Designing a minibinder against the nickel-binding domain of NikR

A methionine sits in the middle of this site, its long, flexible side chain rising from a beta sheet lined with leucine and isoleucine. The target is the C-terminal nickel-binding domain of a bacterial NikR transcription factor, and the binder has 83 residues.

Target sequence: MPGGVAGVRPFMADPYADYGENSMNRRIGTVSIIITQRSEQANSVNTILSEYGDIIIGRMGLPYPPAGLNILSLIVHGTTDEIGAMTGKLGSLAGVKVKSALQKIS

Starting binder: SDAEADEVADRFTSYQAQLIAASEDERPAILDAAWDYAVDFLRRHGVPVDEATMSPPEFRRRRGGDLRGVPVDISADPDRLLQ

That methionine is the target's Met60. The binder lays its first helix across the sheet, adds contacts from its second helix, and pairs a short strand with the backbone of target Ile57 and Arg59. Every structure and verdict here comes from computation, with no affinity measured. Each round makes one or more mutations in the binder and compares the result with the running best, initially the starting design.

Round 1 combines Glu4Leu, Val47Asp, Leu67Val and Leu81Lys, and is predicted to be far worse than the running best. The variant cannot be placed reliably on the target. Leucine cannot keep the hydrogen bond from binder Glu4 to target Tyr64, and valine has less reach than binder Leu67, which lies against target Ile56 and Arg59. With two new charges arriving too, no single mutation can be blamed.

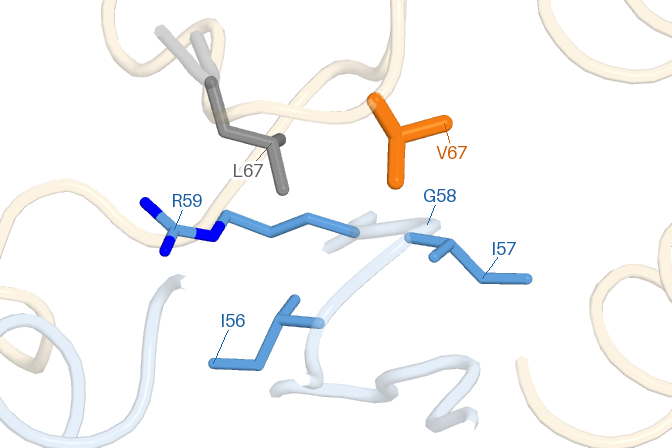
Leu67Val near target Ile56 and Arg59, with the variant laid onto the earlier pose, the old side chain gray, the new one orange and target residues blue. Only one of the repeated predictions is pictured each time, with dashes for its possible hydrogen bonds; the text follows the consensus of the predictions, so the two can differ.

Applied to the running best, Ala5Asp, Tyr15Asp, Glu58Gln and Leu81Lys strongly disfavor predicted binding in round 2. No dependable complex emerges. Binder Ala5 is at the fringe of target Leu69 and Ile71, and binder Tyr15 rests on target Met60, so both aspartates plausibly bring charge into greasy surroundings. Binder position 58 bonds through its backbone, which glutamine could in principle preserve.

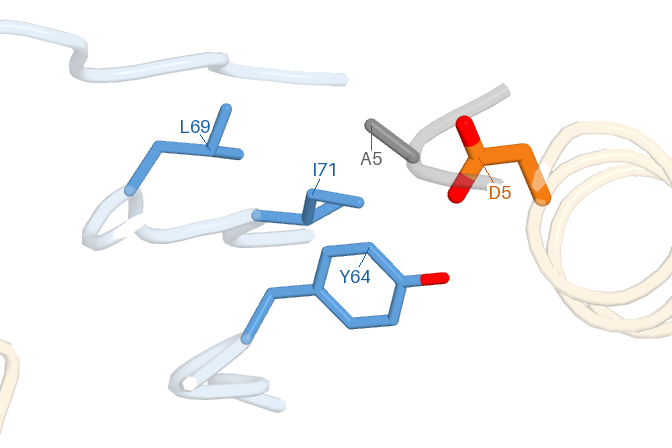
Ala5Asp with target Tyr64, Leu69 and Ile71.

Once Phe12Leu is made in round 3, the binder is expected to grip about as tightly as the running best. The phenylalanine spans target Met60, Gly61, Leu62 and Ser73, while leucine keeps only Leu62. As the binder resettles, its Thr13 switches hydrogen bond partners from target Ser32 to Ser73, and its Val8 leaves target Leu62. The ring appears dispensable, but with no gain, the mutation is not kept.

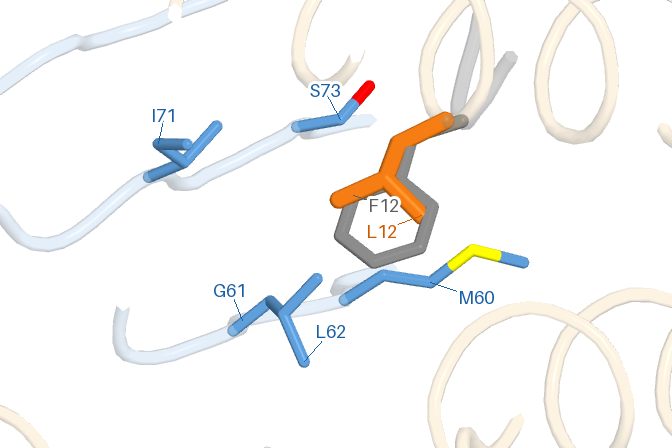
Phe12Leu with target Met60, Gly61, Leu62 and Ser73.

Round 4 tries Ile20Trp, and the prediction is far worse than for the running best. Binder Ile20 nestles against target Ile28 and Ile75, whereas the tryptophan variant has no trustworthy placement. Both side chains are hydrophobic, so the likely problem is fitting a large, rigid indole into that space.

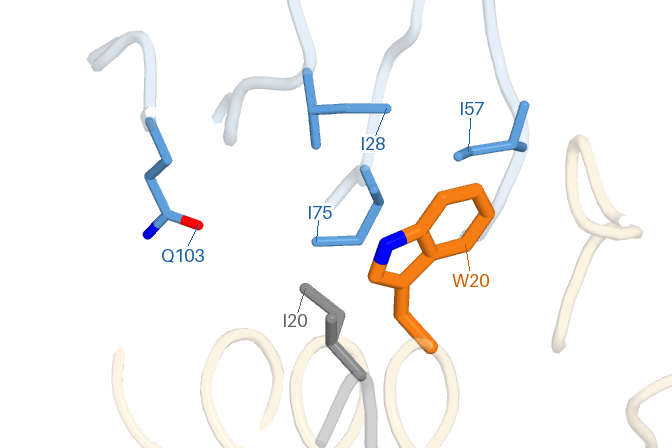
Ile20Trp with target Ile28, Ile57 and Ile75.

In round 5, Leu42Val and Ser75Asn together are computed to disfavor binding heavily. The docking becomes uncertain. Binder Leu42 reaches from the second helix to target Leu62, and valine is both shorter and less comfortable in a helix. Binder Ser75 has no lasting contact, which makes the valine the likelier culprit, though it is not tested alone.

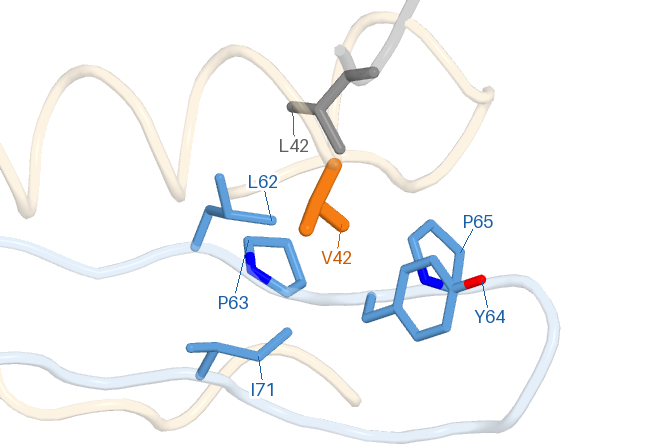
Leu42Val near target Leu62, Pro63 and Tyr64, with the variant laid onto the earlier pose.

With Phe12Ile, Tyr15His, Phe41Met and Phe59Tyr in round 6, the modelled grip is looser than that of the running best. Binder Ile12 touches target Leu62 and Ile71 but misses Met60. Binder His15 also lets go of target Met60, and binder Met41 loses the phenylalanine's hold on target Leu62 and Tyr64. Binder Tyr59 still meets target Ile57 and Ile75. The binder moves and gains a salt bridge from its Asp10 to target Lys99, among other contacts, but these apparently cannot repay the lost hydrophobic cover.

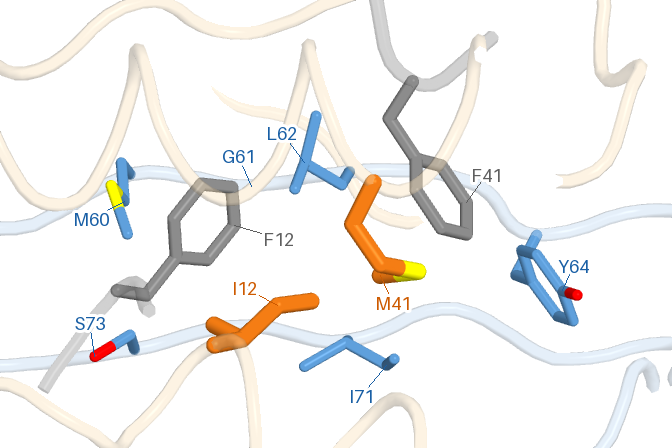
Phe12Ile and Phe41Met with target Met60, Leu62, Tyr64 and Ile71.

Round 7, Gln16Tyr, comes out far worse in prediction. Binder Gln16 lies against target Met60 and Ile75 while hydrogen bonding to the backbone of target Ser73. With tyrosine, no convincing complex forms. A bulky ring probably cannot fit here and offer the same bond as the slim amide.

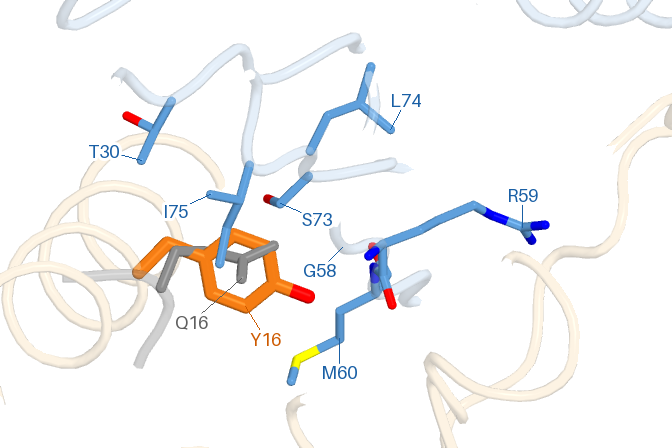
Gln16Tyr with target Met60, Ser73 and Ile75.

Made on the running best in round 8, Val8Ala disfavors predicted binding. Binder Val8 contacts target Leu62 and Ile71, and the alanine variant's position is uncertain. Alanine suits helices well, so the cost more likely comes from the gap left by removing two methyl groups.

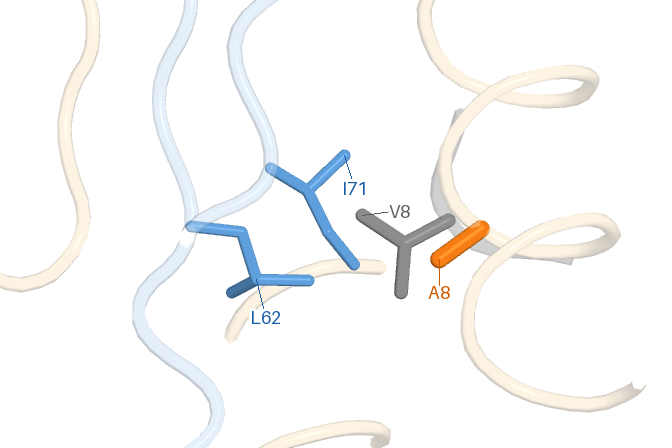
Val8Ala with target Leu62 and Ile71.

After Ala34Val in round 9, the binder is expected to hold on more loosely than the running best. Binder Ala34 sits against target Met60, and with valine the complex cannot be modelled with confidence. A branched side chain may crowd the methionine or strain the binder's second helix.

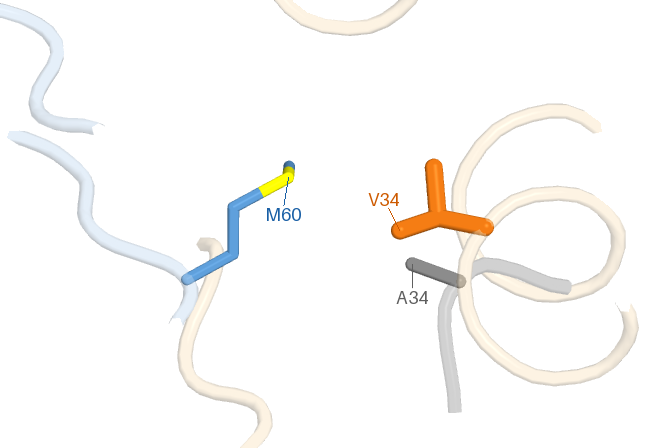
Ala34Val with target Met60.

Round 10 brings Glu4Ala, Ala9Leu, Phe12Ser and Ser75Thr, and the computed result is far worse. There is no reliable structure to inspect. Alanine gives up binder Glu4's bond to target Tyr64, leucine adds bulk where binder Ala9 grazes target Ser32 and Ile71, and serine replaces the ring over target Met60 and Leu62 with a small polar group. Any of these could contribute.

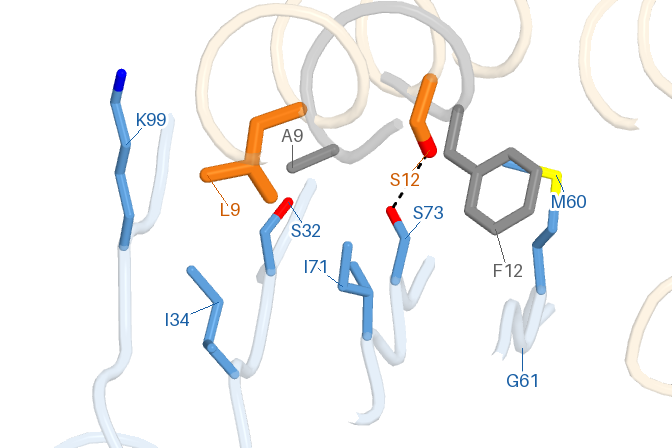
Phe12Ser and Ala9Leu with target Ser32, Ile34, Met60 and Ile71.

Applied alone in round 11, Tyr15Leu is predicted to disfavor binding. The tyrosine's contact with target Met60 gives way to an uncertain docking. Aromatic rings pair well with methionine sulfur, and a broad face may matter more here than greasiness alone. That would also fit the aspartate and smaller histidine tried earlier, though both came with other mutations.

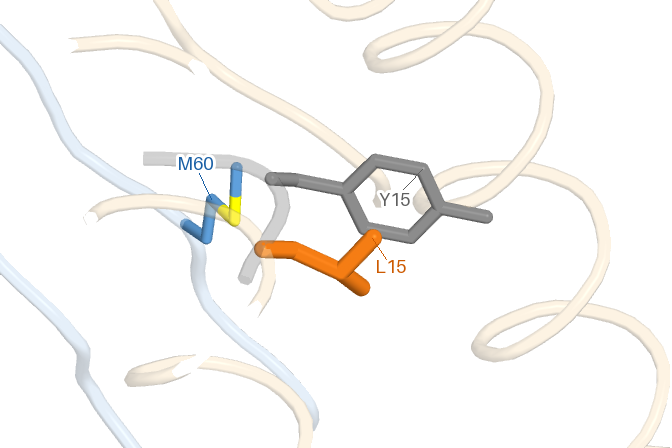
Tyr15Leu with target Met60.

Once Pro28Asn and Pro71Tyr are made in round 12, the binder is predicted to grip more tightly, and both carry forward into a new running best. Neither position touches the target consistently, before or after. The binder does adjust its seating, and its Asp10 gains a salt bridge to target Lys99. Replacing prolines may free the backbone, but the contacts do not reveal which mutation helps or how.

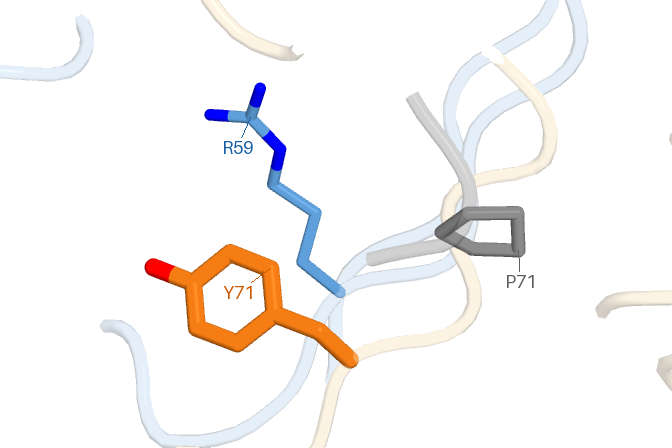
Pro71Tyr near target Arg59, with the old binder laid onto the new pose.

Round 13 tests Gln16Asn, which is predicted to be better and joins the running best. Asparagine keeps the contacts with target Met60 and Ile75 and the bond to the backbone of target Ser73, then adds a hydrogen bond to that serine's side chain. Binder Thr13 also turns from target Ser32 to Ser73, while binder Phe12 loses touch with Ser73. The shorter amide seems to match this hydroxyl better, in a space the tyrosine result suggests is tight.

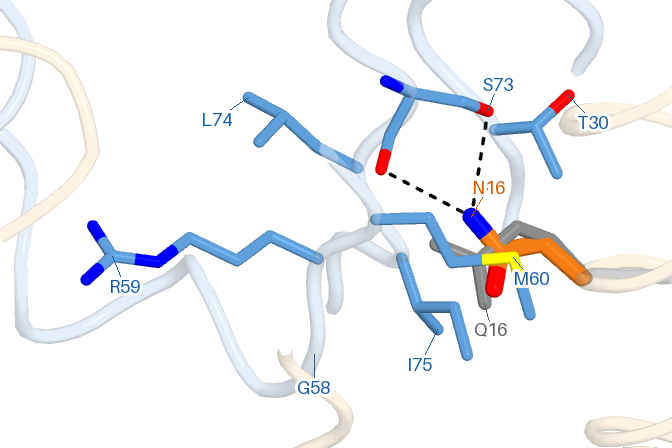
Gln16Asn with target Met60, Ser73 and Ile75.

In round 14, Ile20Val and Tyr71Pro together disfavor modelled binding. Valine still touches target Ile28 and Ile75 but loses Gly29. Binder Tyr71 by now leans on target Arg59, and restoring proline removes that contact. A new salt bridge from binder Asp73 to the same arginine evidently falls short of compensating. Either loss could explain the drop.

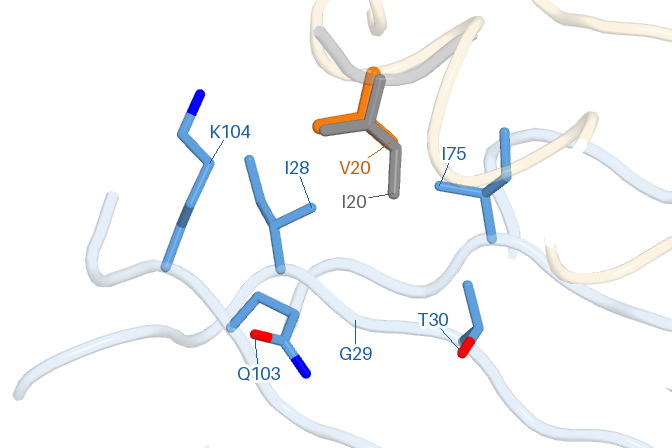
Ile20Val with target Ile28, Gly29 and Ile75.

With Phe12Leu, Ala38Gln, Leu67Pro and Gly69Pro in round 15, the expected grip is tighter, and all four enter the running best. Binder Leu12 covers target Met60 and Gly61 but not Leu62. Binder Gln38 lies along that leucine, which alanine only brushed, and hydrogen bonds to the backbone of target Gly61. The prolines make little contact, though they may stiffen their loop.

The binder also repositions. Its Val47 leaves target Tyr64 and Pro66, but starting contacts that had lapsed return: binder Pro57 with target Met60, binder Glu58 with the backbone of target Arg59, and binder Phe59 with target Ile75. Phe12Leu was neutral alone on an earlier design, so the glutamine is an appealing explanation, but nothing isolates it.

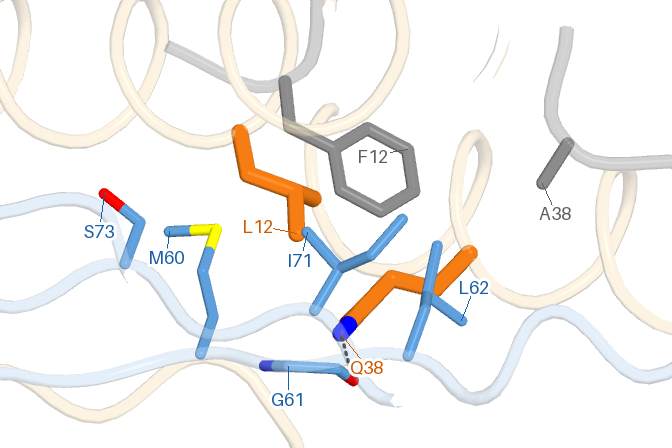
Phe12Leu and Ala38Gln with target Met60, Gly61 and Leu62.

Round 16 pairs Asp25Asn with Phe59Leu and is computed to be worse than the running best. Binder position 25 stays off the interface, while leucine loses the phenylalanine's contact with target Ile75. The binder's strand also drops its backbone bonds to target Ile57 and Arg59, and binder Pro57 leaves target Met60. This suggests that the ring helps hold the strand in place.

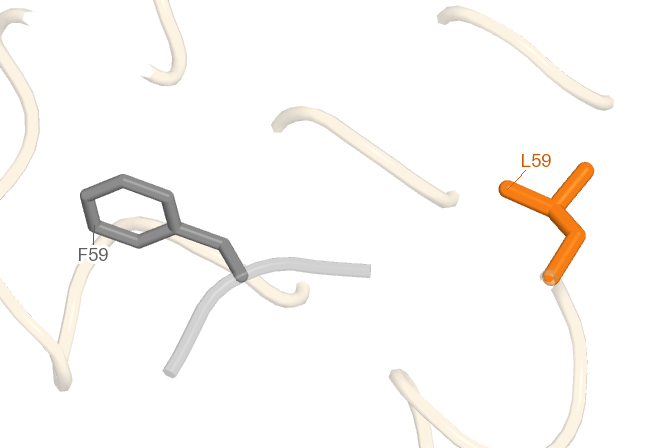
Phe59Leu, with the old binder laid onto the new pose and no target residue close enough to draw.

Applied together in round 17, Thr13Gln, Leu19Glu, Leu42Phe and Phe59Trp sharply disfavor predicted binding. No credible placement results. Glutamine replaces the compact binder Thr13, which touches target Thr30 and bonds to Ser73, and glutamate brings charge to where binder Leu19 meets target Ile75. The larger aromatics may crowd target Leu62, Pro63 and Ile75. Their separate effects are unknown.

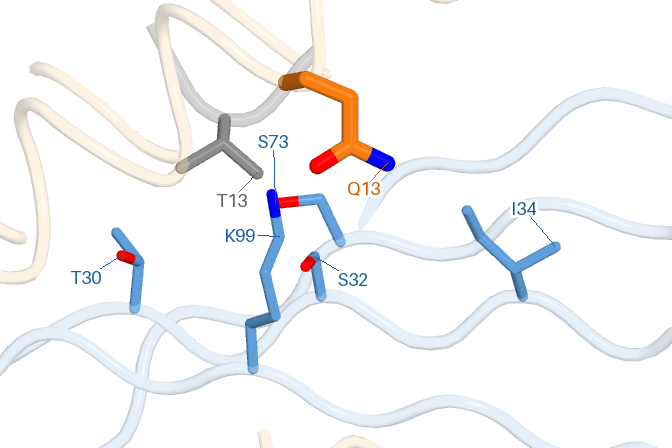
Thr13Gln near target Thr30, Ser32 and Ser73, with the variant laid onto the earlier pose.

Once Ser1Thr and Leu12Asn are made in round 18, the binder is expected to grip far more loosely than the running best. Its position on the target becomes unclear. Binder Ser1 only skims target Tyr64, so suspicion falls on the asparagine, which is about the size of leucine but puts a polar amide over target Met60 and Gly61.

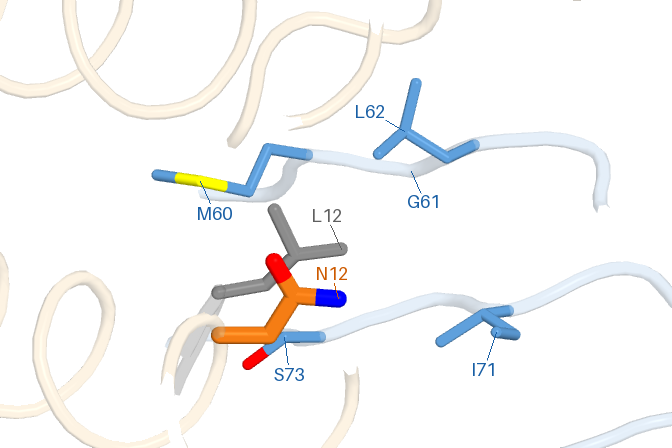
Leu12Asn near target Met60, Gly61 and Leu62, with the variant laid onto the earlier pose.

The best design overall is the one from round 15, carrying Phe12Leu, Gln16Asn, Pro28Asn, Ala38Gln, Leu67Pro, Gly69Pro and Pro71Tyr. Its predicted binding is far better than the start's, and its interface is modelled with confidence.

Final binder: SDAEADEVADRLTSYNAQLIAASEDERNAILDAAWDYQVDFLRRHGVPVDEATMSPPEFRRRRGGDPRPVYVDISADPDRLLQ

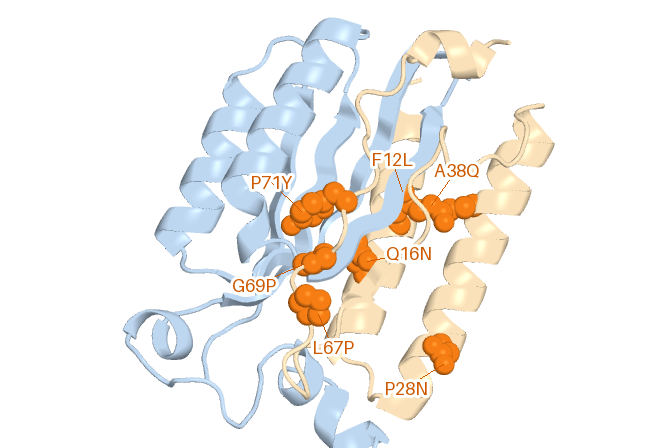
The whole final complex, with the target pale blue, the binder pale orange and side chains that differ from the start shown as orange spheres.

So what does this target want? The predictions favor closely fitted hydrophobic cover over its Met60, Leu62, Ile71 and Ile75. On the binder, that means valine at 8, leucine or phenylalanine at 12, tyrosine at 15, isoleucine at 20 and a small alanine at 34. Binder Leu19, Phe41 and Leu42 complete the patch, though they were only changed in combinations.

Polar groups are favored where they have a partner. Binder Asn16 at target Ser73 has the clearest support, and the best model also joins binder Thr13 to that serine, binder Gln38 to the backbone of target Gly61, and binder Glu4 to target Tyr64. At the edge, binder Asp6 and Asp10 meet target Lys97 and Lys99, and binder Tyr71 lies against target Ile56 and Arg59. Binder Phe59 seems to support the strand pairing with target Ile57 and Arg59.

The predictions argue against large rings at binder positions 16 and 20, valine at 34, alanine at 8 and leucine at 15. On the weaker evidence of combined mutations, they also favor keeping polar side chains away from binder position 12 and charges away from 15 and 19.